# Binding the C-terminal domain of McjB

The surface this minibinder covers runs from a pair of helices, across a largely nonpolar patch with strands at its base, to a loop rich in proline. It belongs to the target, a microcin J25-processing protein McjB C-terminal domain-containing protein from Acidobacteriota.

Target sequence: MKGARYALLVCRALYELARYEAITWLRGFGCIQRQLSRQSIAPKPTSPELEQAICDAVLLATCLYWKPVLCLQRSVCAVRLLRKHGVVAKLVIGYRPAPFFSHAWAEVDGRIVNGSPAYQTRLQVLYTV

Starting binder, 91 residues: MERLIRLFRAIYRSLSPRQRRRFDAWFAEQLREFEENPDGPDPGEQFSEFELLQFAASRFTPGGSAELSDNEIDFLGAAFGYLVARRRRRQ

In silico complex, binder last:
């Protein structure tokens, strides 16, 4: 990935992390759900290298962000960016009822693209968008 | 604070007796589990209390979808039990 293009991805990821907070604070998570439900996949060519670069950029942005970034926020950011770059990505929310644990991640073709499978093992899928 | 209790009451009132029994089972399990194992999951991998409340309110506020699945009832029982247990600890 060329350095300038990667830097733009990181900047966009930082923007999307901040946008997530603004939307959830002002309007609630329901607005996030509606936006993702209406977001189409951009008609653009994709590649495994671009997919990886986007996920890496989101991870770096979470490290640069001035507040802790939790799994839901980073996963929404990843899905939005992946979709903007032609990748068919879904946001998945799963949980385990005892001991209670809830977690969010991004999936492409049934693969987890932004996290450890260890957390997703033994979780019941609750919601996909 | 009171938003948690109001949301809990609104959802619980909308449940059938069967759904309430299922909810109650998981709710009670969380109170017992918390007393035995107060450690939480790793930071950054669990929803915050704010996020849980926002998600539950957005998905499960009564007046929308008529029927909740058993999976959704199990989630709500466990999630609200978890939130109540943590708030009892703070008091």
């Amino acid at each position: 990935m060329k350095g300038a293009r990667y830097a733009l991805l990181v900047c966009r990821a930082l923007y999307e992390l901040a946008r997530y907070e603004a939307i959830t604070w002002l309007r609630g998570f329901g607005c996030i759900q509606r936006q993702l439900s209406r977001q189409s996949i951009a008609p653009k060519p994709t590649s495994p290298e671009l997919e990886q670069a986007i996920c890496d950029a989101v991870l770096l942005a979470t490290c640069l962000y001035w507040k802790p970034v939790l799994c839901l926020q980073r996963s929404v950011c990843a899905v939005r960016l992946l979709r903007k770059h032609g990748v068919v990505a879904k946001l998945v929310i799963g949980y385990r009822p005892a001991p209670f644990f809830s977690h969010a991640w991004a999936e492409v073709d049934g693969r987890i693209v932004n996290g450890s499978p260890a957390y997703q093992t033994r979780l019941q899928v609750l919601y996909t968008v | 604070m009171e938003r948690l209790i109001r949301l809990f009451r609104a959802i619980y009132r909308s449940l059938s007796p069967r759904q309430r029994r299922r909810f109650d089972a998981w709710f009670a399990e969380q109170l017992r589990e918390f007393e035995e194992n107060p450690d939480g999951p790793d930071p950054g991998e669990q929803f915050s209390e704010f996020e849980l409340l926002q998600f539950a309110a957005s998905r499960f506020t009564p007046g929308g979808s008529a029927e909740l699945s058993d999976n959704e009832i199990d989630f709500l029982g466990a999630a609200f039990g978890y939130l109540v247990a943590r708030r009892r600890r703070r008091q």

All structures and outcomes here are predictions, with no measured affinities behind them. Each mutant is made from and compared with the reference, the best design so far, initially the starting binder.

## The binder's helix faces

What does Q54M + A79K do? The mutant ranks far lower. In the reference, binder Gln54 hydrogen-bonds to the backbone of target Phe29, and binder Ala79 rests on target Phe100. Methionine lacks the amide for that bond and lysine may crowd the ring, but the mutant cannot be placed reliably enough to tell.

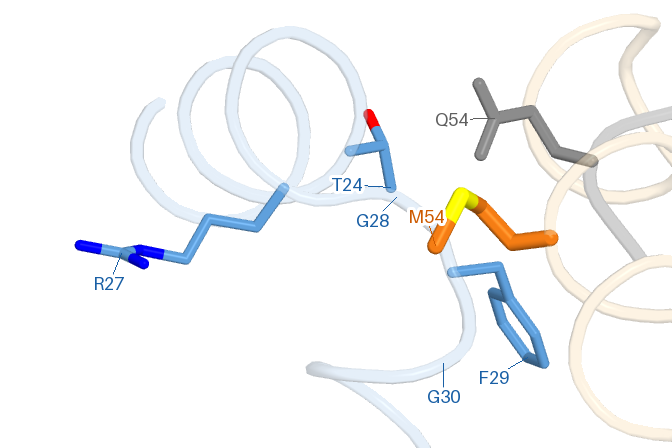
Q54M near target Thr24, Gly28 and Phe29, with the old side chain gray, the new one orange and target residues blue. The close-ups each come from a single predicted structure, whose polar contacts are dashed; a bond that most other predictions lack is treated as absent in the text.

How does Q30W + Q46E + D74L fare? It brings a large predicted loss, and its position on the target is uncertain. Binder Gln30 and Gln46 originally hydrogen-bond to target Pro97 and Ser102 respectively, while binder Asp74 only grazes target Tyr95. Disturbing both glutamines could loosen the hold on this stretch.

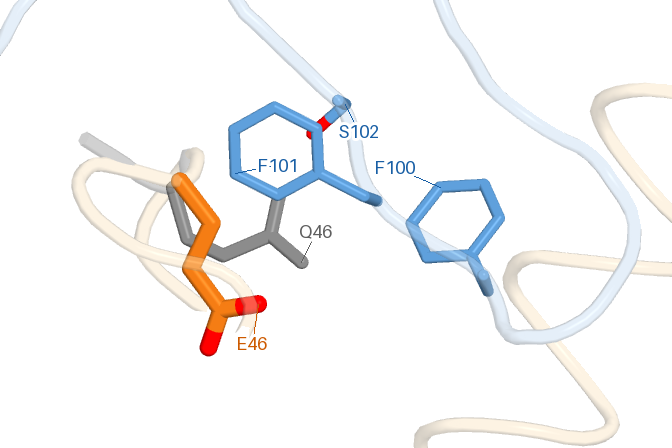
Q46E beside target Phe100, Phe101 and Ser102.

What about Q30Y + E51W? This pair ranks far lower, with no dependable binding geometry. It replaces binder Gln30, bonded to the backbone of target Pro97, and binder Glu51, which lies against target Leu70 and Leu72. Either new ring may be too bulky.

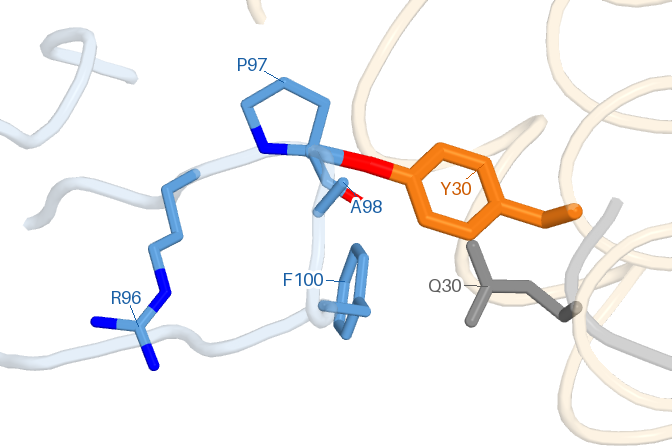
Q30Y with target Arg96, Pro97, Ala98 and Phe100.

## The binder's loop and the target's strand

What follows from Q46Y + Y82F? The result is a predicted loss. Binder Tyr46 still touches target Phe101 but lacks glutamine's hydrogen bonds to target Ser102, and its loop neighbours also shed contacts. Binder Phe82 stays on target Phe100, so the loop seems the likelier cause.

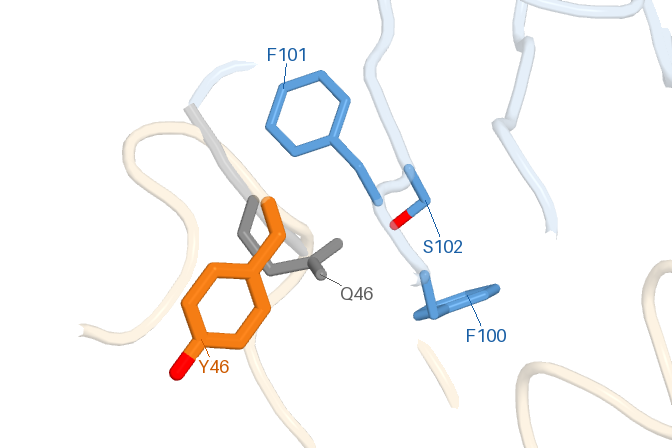
Q46Y next to target Phe100, Phe101 and Ser102.

Where does F47Y + F50N + F75L rank? It ranks far lower, and no convincing complex emerges. In the reference, binder Phe47 nestles among target Cys71, Leu72, Ile93 and Ser102 to Ala104. Binder Phe50 meets target Trp25, and binder Phe75 meets target Tyr95, Phe100 and Leu126. Added polarity or reduced bulk could spoil any of these fits.

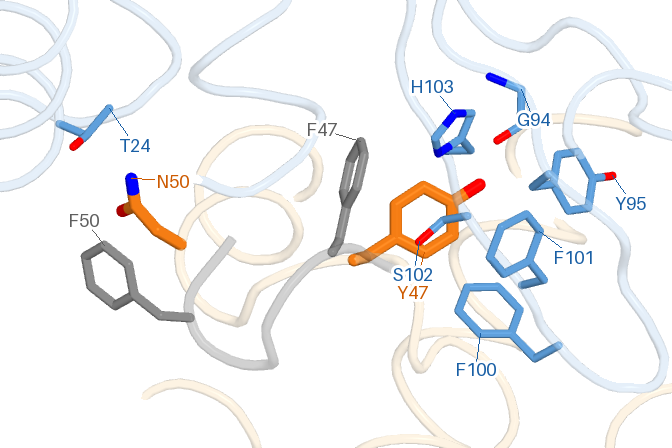
F47Y and F50N, with target residues including Thr24, Phe101 and His103.

What happens with Q46E + E72N? The mutant ranks lower. Binder Glu46 keeps its contact with target Phe101 but loses the bonds to target Ser102, plausibly because a carboxylate cannot donate hydrogen bonds as an amide does. Binder position 72 only brushes target Leu126 either way.

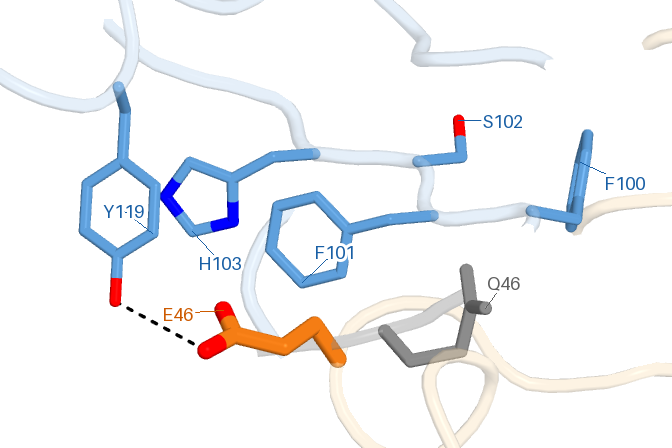
Q46E alongside target Phe100 to His103 and Tyr119.

How does E45Y + D74T + A78L compare? It gives a predicted loss. Binder Thr74 and Leu78 add packing against target Tyr95, but binder Tyr45 gives up glutamate's salt bridge to target Arg74 and its backbone bond to target His103. Binder Gln30 and Gln46 lose their hydrogen bonds too. The extra packing apparently cannot replace these polar links.

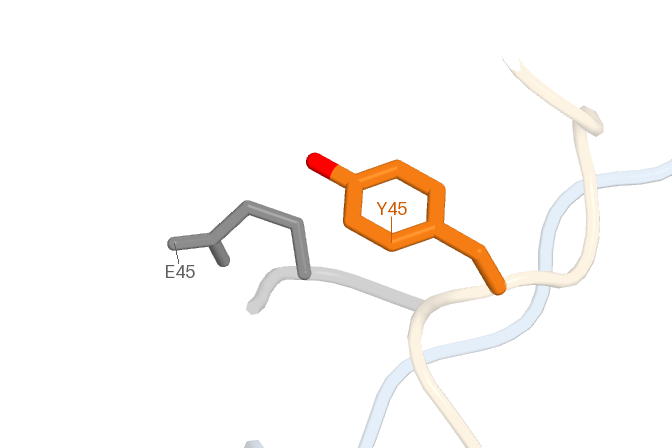
Close-up of the binder swap E45Y.

## The nonpolar patch and its neighbours

What comes of E51K + F55N? A large predicted loss follows, leaving the binder's placement unresolved. Binder Phe55 normally covers target Phe29, Ile93, Leu126 and Tyr127, a greasy cluster ill suited to small, polar asparagine. The charge reversal at binder position 51, beside target Leu70 and Leu72, may also contribute.

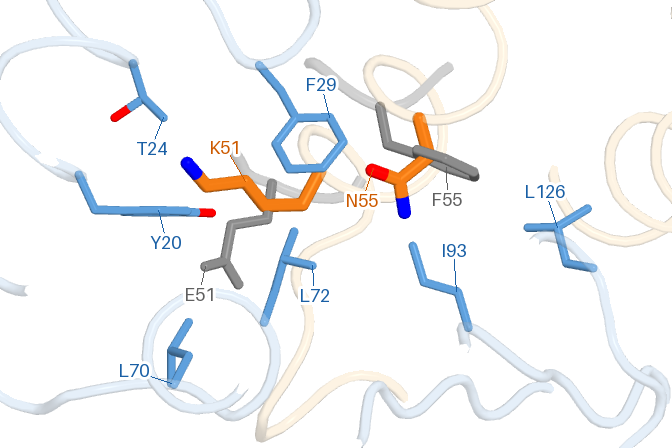
F55N and E51K, with target residues including Phe29, Leu72 and Ile93.

And D42S + F47Y? This mutant ranks far lower and has no trustworthy docked structure. Binder Asp42 makes no lasting target contact, so suspicion falls on binder Tyr47, whose hydroxyl may not fit the pocket around target Leu72 and Ile93. Serine could still alter the loop's shape.

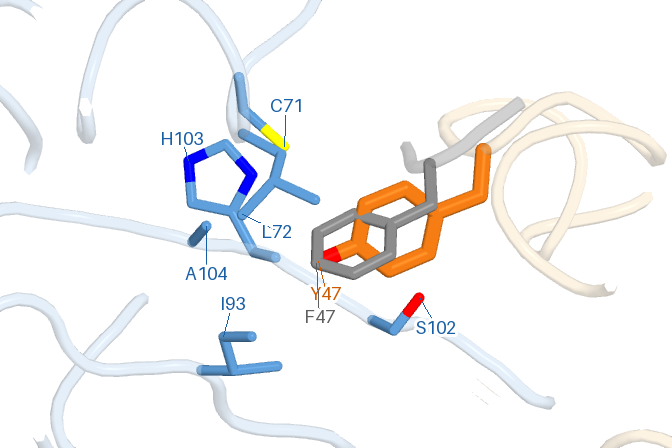
F47Y among target Cys71, Leu72, Ile93 and Ser102 to Ala104.

What is the effect of F55L + N71S + Y82P? The predicted loss is large, and the bound arrangement unclear. The swaps shrink binder Phe55 on the nonpolar patch and shorten binder Asn71, which hydrogen-bonds to target Tyr95 and Val125. Proline may also distort the binder's fourth helix where it meets target Phe100.

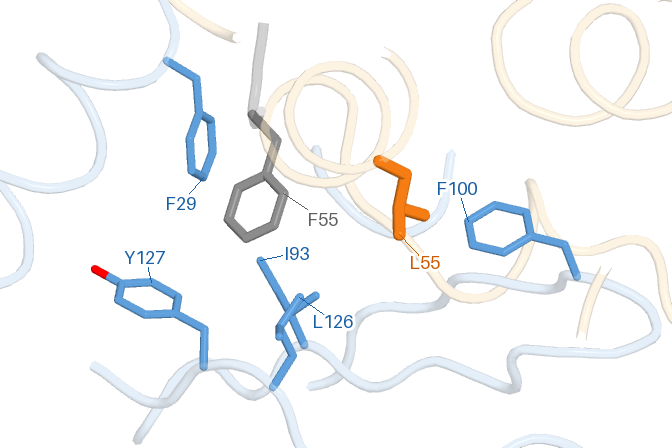
F55L with target Phe29, Ile93, Phe100, Leu126 and Tyr127.

How does Q30W + F50Y turn out? It ranks lower. Binder Trp30 trades a hydrogen bond to the backbone of target Pro97 for packing on target Pro99 and Phe100, while binder Glu33 loses touch with that Pro99. Binder Tyr50 merely skims target Thr24 and Trp25, so either site could be responsible.

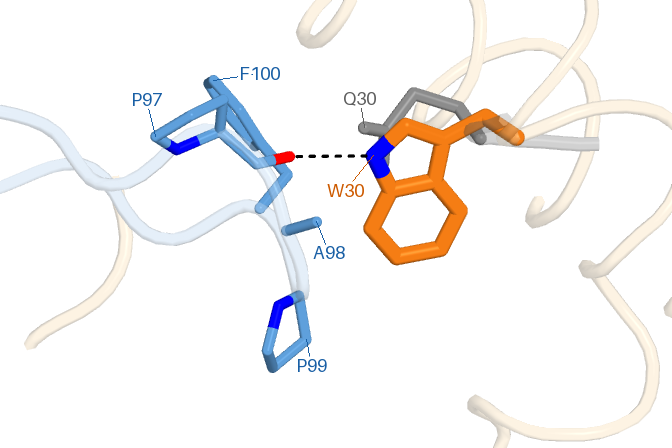
Q30W beside target Pro97 to Phe100.

Where does Q46R + Q54R + F55T land? It ranks far lower. Binder Arg46 loses the bonds to target Ser102, binder Arg54 loses the bond to target Phe29, and binder Thr55 leaves the nonpolar cluster, scarcely reaching target Leu72. Even binder Phe47 slips off target Leu72 and Ile93, suggesting a widely loosened interface.

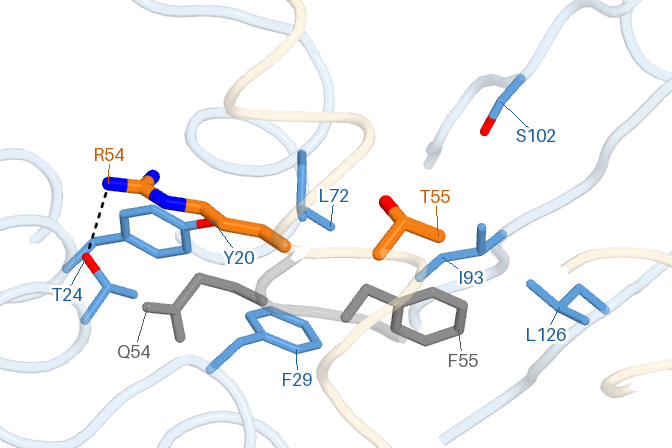
F55T and Q54R, with target residues including Thr24, Phe29 and Leu72.

## Around the rim

What does W26R + S58A + N71D bring? It brings a predicted loss. Binder Arg26 abandons tryptophan's packing on target Pro97 and Ala98. Binder Ala58 exchanges a hydrogen bond to target Gln33 for contact with target Phe29, and binder Asp71 retains only its backbone bond to target Tyr95. New hydrogen bonds elsewhere seem not to compensate.

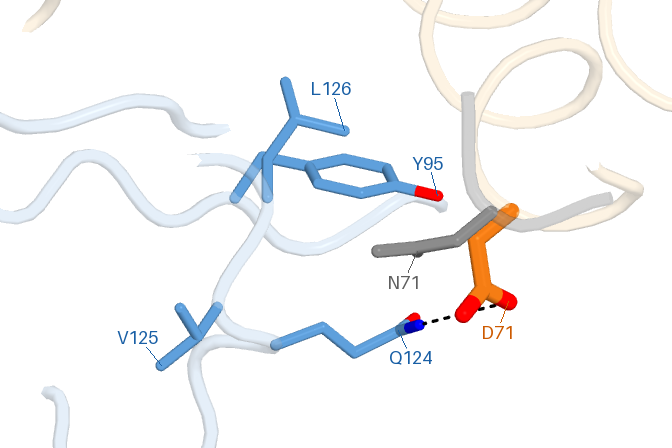
N71D near target Tyr95, Gln124, Val125 and Leu126.

How about W26V + Q30F + E33L? The trio ranks far lower. On the binder's second helix, Val26 has no stable target contact, Phe30 touches target Pro97 without glutamine's hydrogen bond, and Leu33 loses target Pro99. This all-nonpolar set may fit the loop poorly, and it offers the backbone no polar partner.

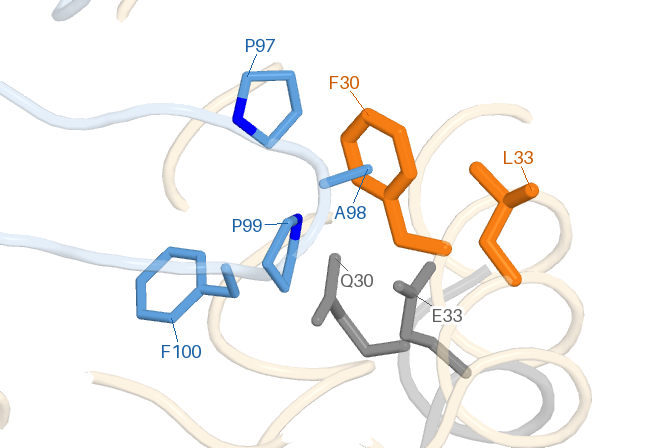
Q30F and E33L with target Pro97 to Phe100.

What results from E45N + F47P + Y82R? The outcome is a large predicted loss, without a settled pose to inspect. The binder gives up the charge that pairs with target Arg74, the ring that fills the pocket by target Ile93, and the ring against target Phe100. Any of these could matter.

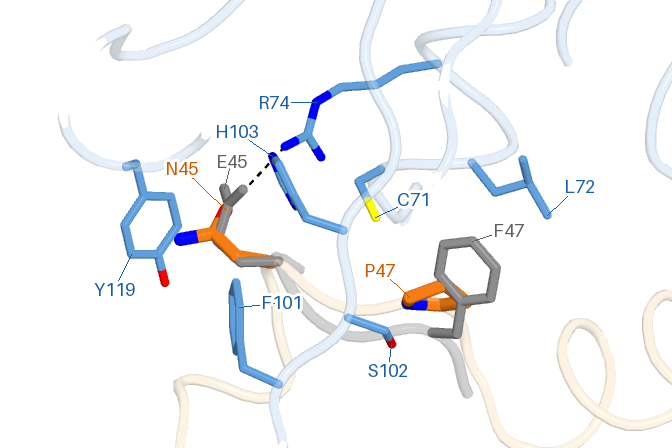
F47P and E45N, with target residues including Leu72, Arg74 and His103.

How does F8Y + P62E fare? It ranks higher and becomes the reference, carrying both swaps forward. Binder Pro62 has no steady target contact, whereas Glu62, on the third helix, forms a salt bridge with target Arg34. Binder Glu45 also shifts from target Phe101 to target Cys71, bonding to its backbone. The new charge pair is a plausible cause, though binder Tyr8, still out of steady contact, could act through the fold.

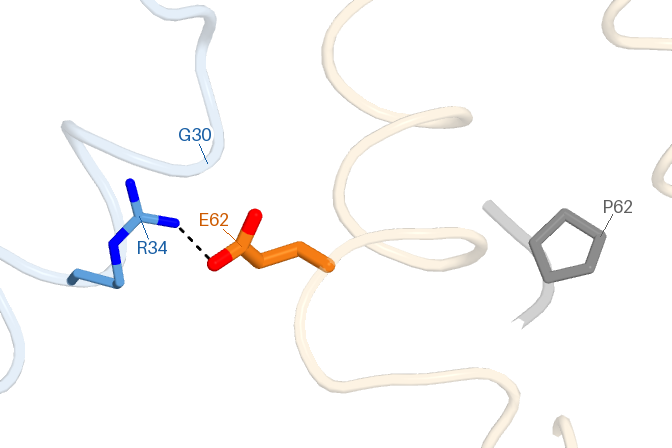
P62E beside target Gly30 and Arg34.

What does W26H + Q30E + F50R do? It yields a predicted gain over the new reference, and all three swaps are kept. Binder His26 preserves contact with target Pro97. Binder Glu30 replaces glutamine's bond to that proline with bonds to the backbone of target Ala98 and Phe100, probably accepting from their NH groups, and packs along the loop. Binder Arg50 lies on target Trp25, whereas the reference's phenylalanine meets target Thr24. Binder Glu29 and Gln54 add contacts too, and no single swap can take the credit.

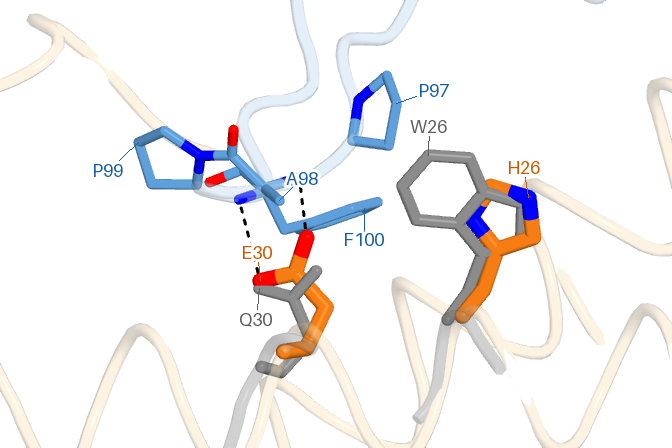
Q30E and W26H with target Pro97 to Phe100.

## The whole interface

The best design overall carries F8Y + W26H + Q30E + F50R + P62E. It ranks higher than the start, and its interface is predicted with confidence.

Final sequence: MERLIRLYRAIYRSLSPRQRRRFDAHFAEELREFEENPDGPDPGEQFSERELLQFAASRFTEGGSAELSDNEIDFLGAAFGYLVARRRRRQ

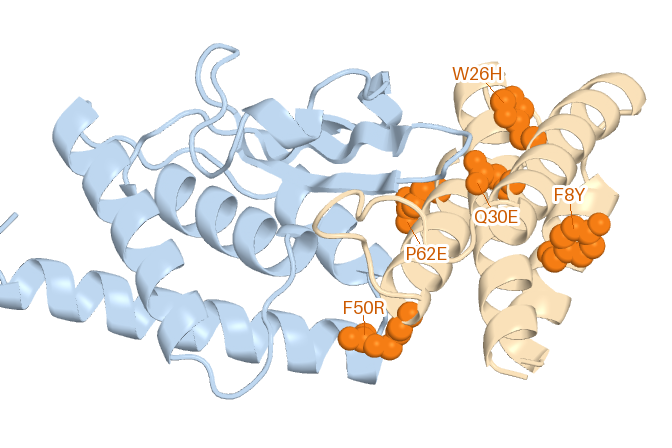
The final complex, with the target pale blue, the binder pale orange and side chains that differ from the start as orange spheres.

The predictions favor an aromatic core: binder Phe47 in the pocket by target Leu72 and Ile93, binder Phe55 on target Phe29 and Leu126, and binder Phe75 against target Tyr95 and Phe100.

Around that core, they favor well-matched polar side chains. Binder Glu45 and Glu62 pair with target Arg74 and Arg34, and binder Glu30 engages the target loop's backbone. The binder's amide residues Gln46, Gln54 and Asn71 hydrogen-bond to target Ser102, Phe29 and Tyr95 respectively.

Because the swaps come in groups, lessons about single positions remain inferences. On that footing, the predictions argue against shrinking the core phenylalanines or making them more polar, replacing binder Gln46, placing an aromatic ring at binder position 30, and trading hydrogen bonds or salt bridges for nonpolar bulk.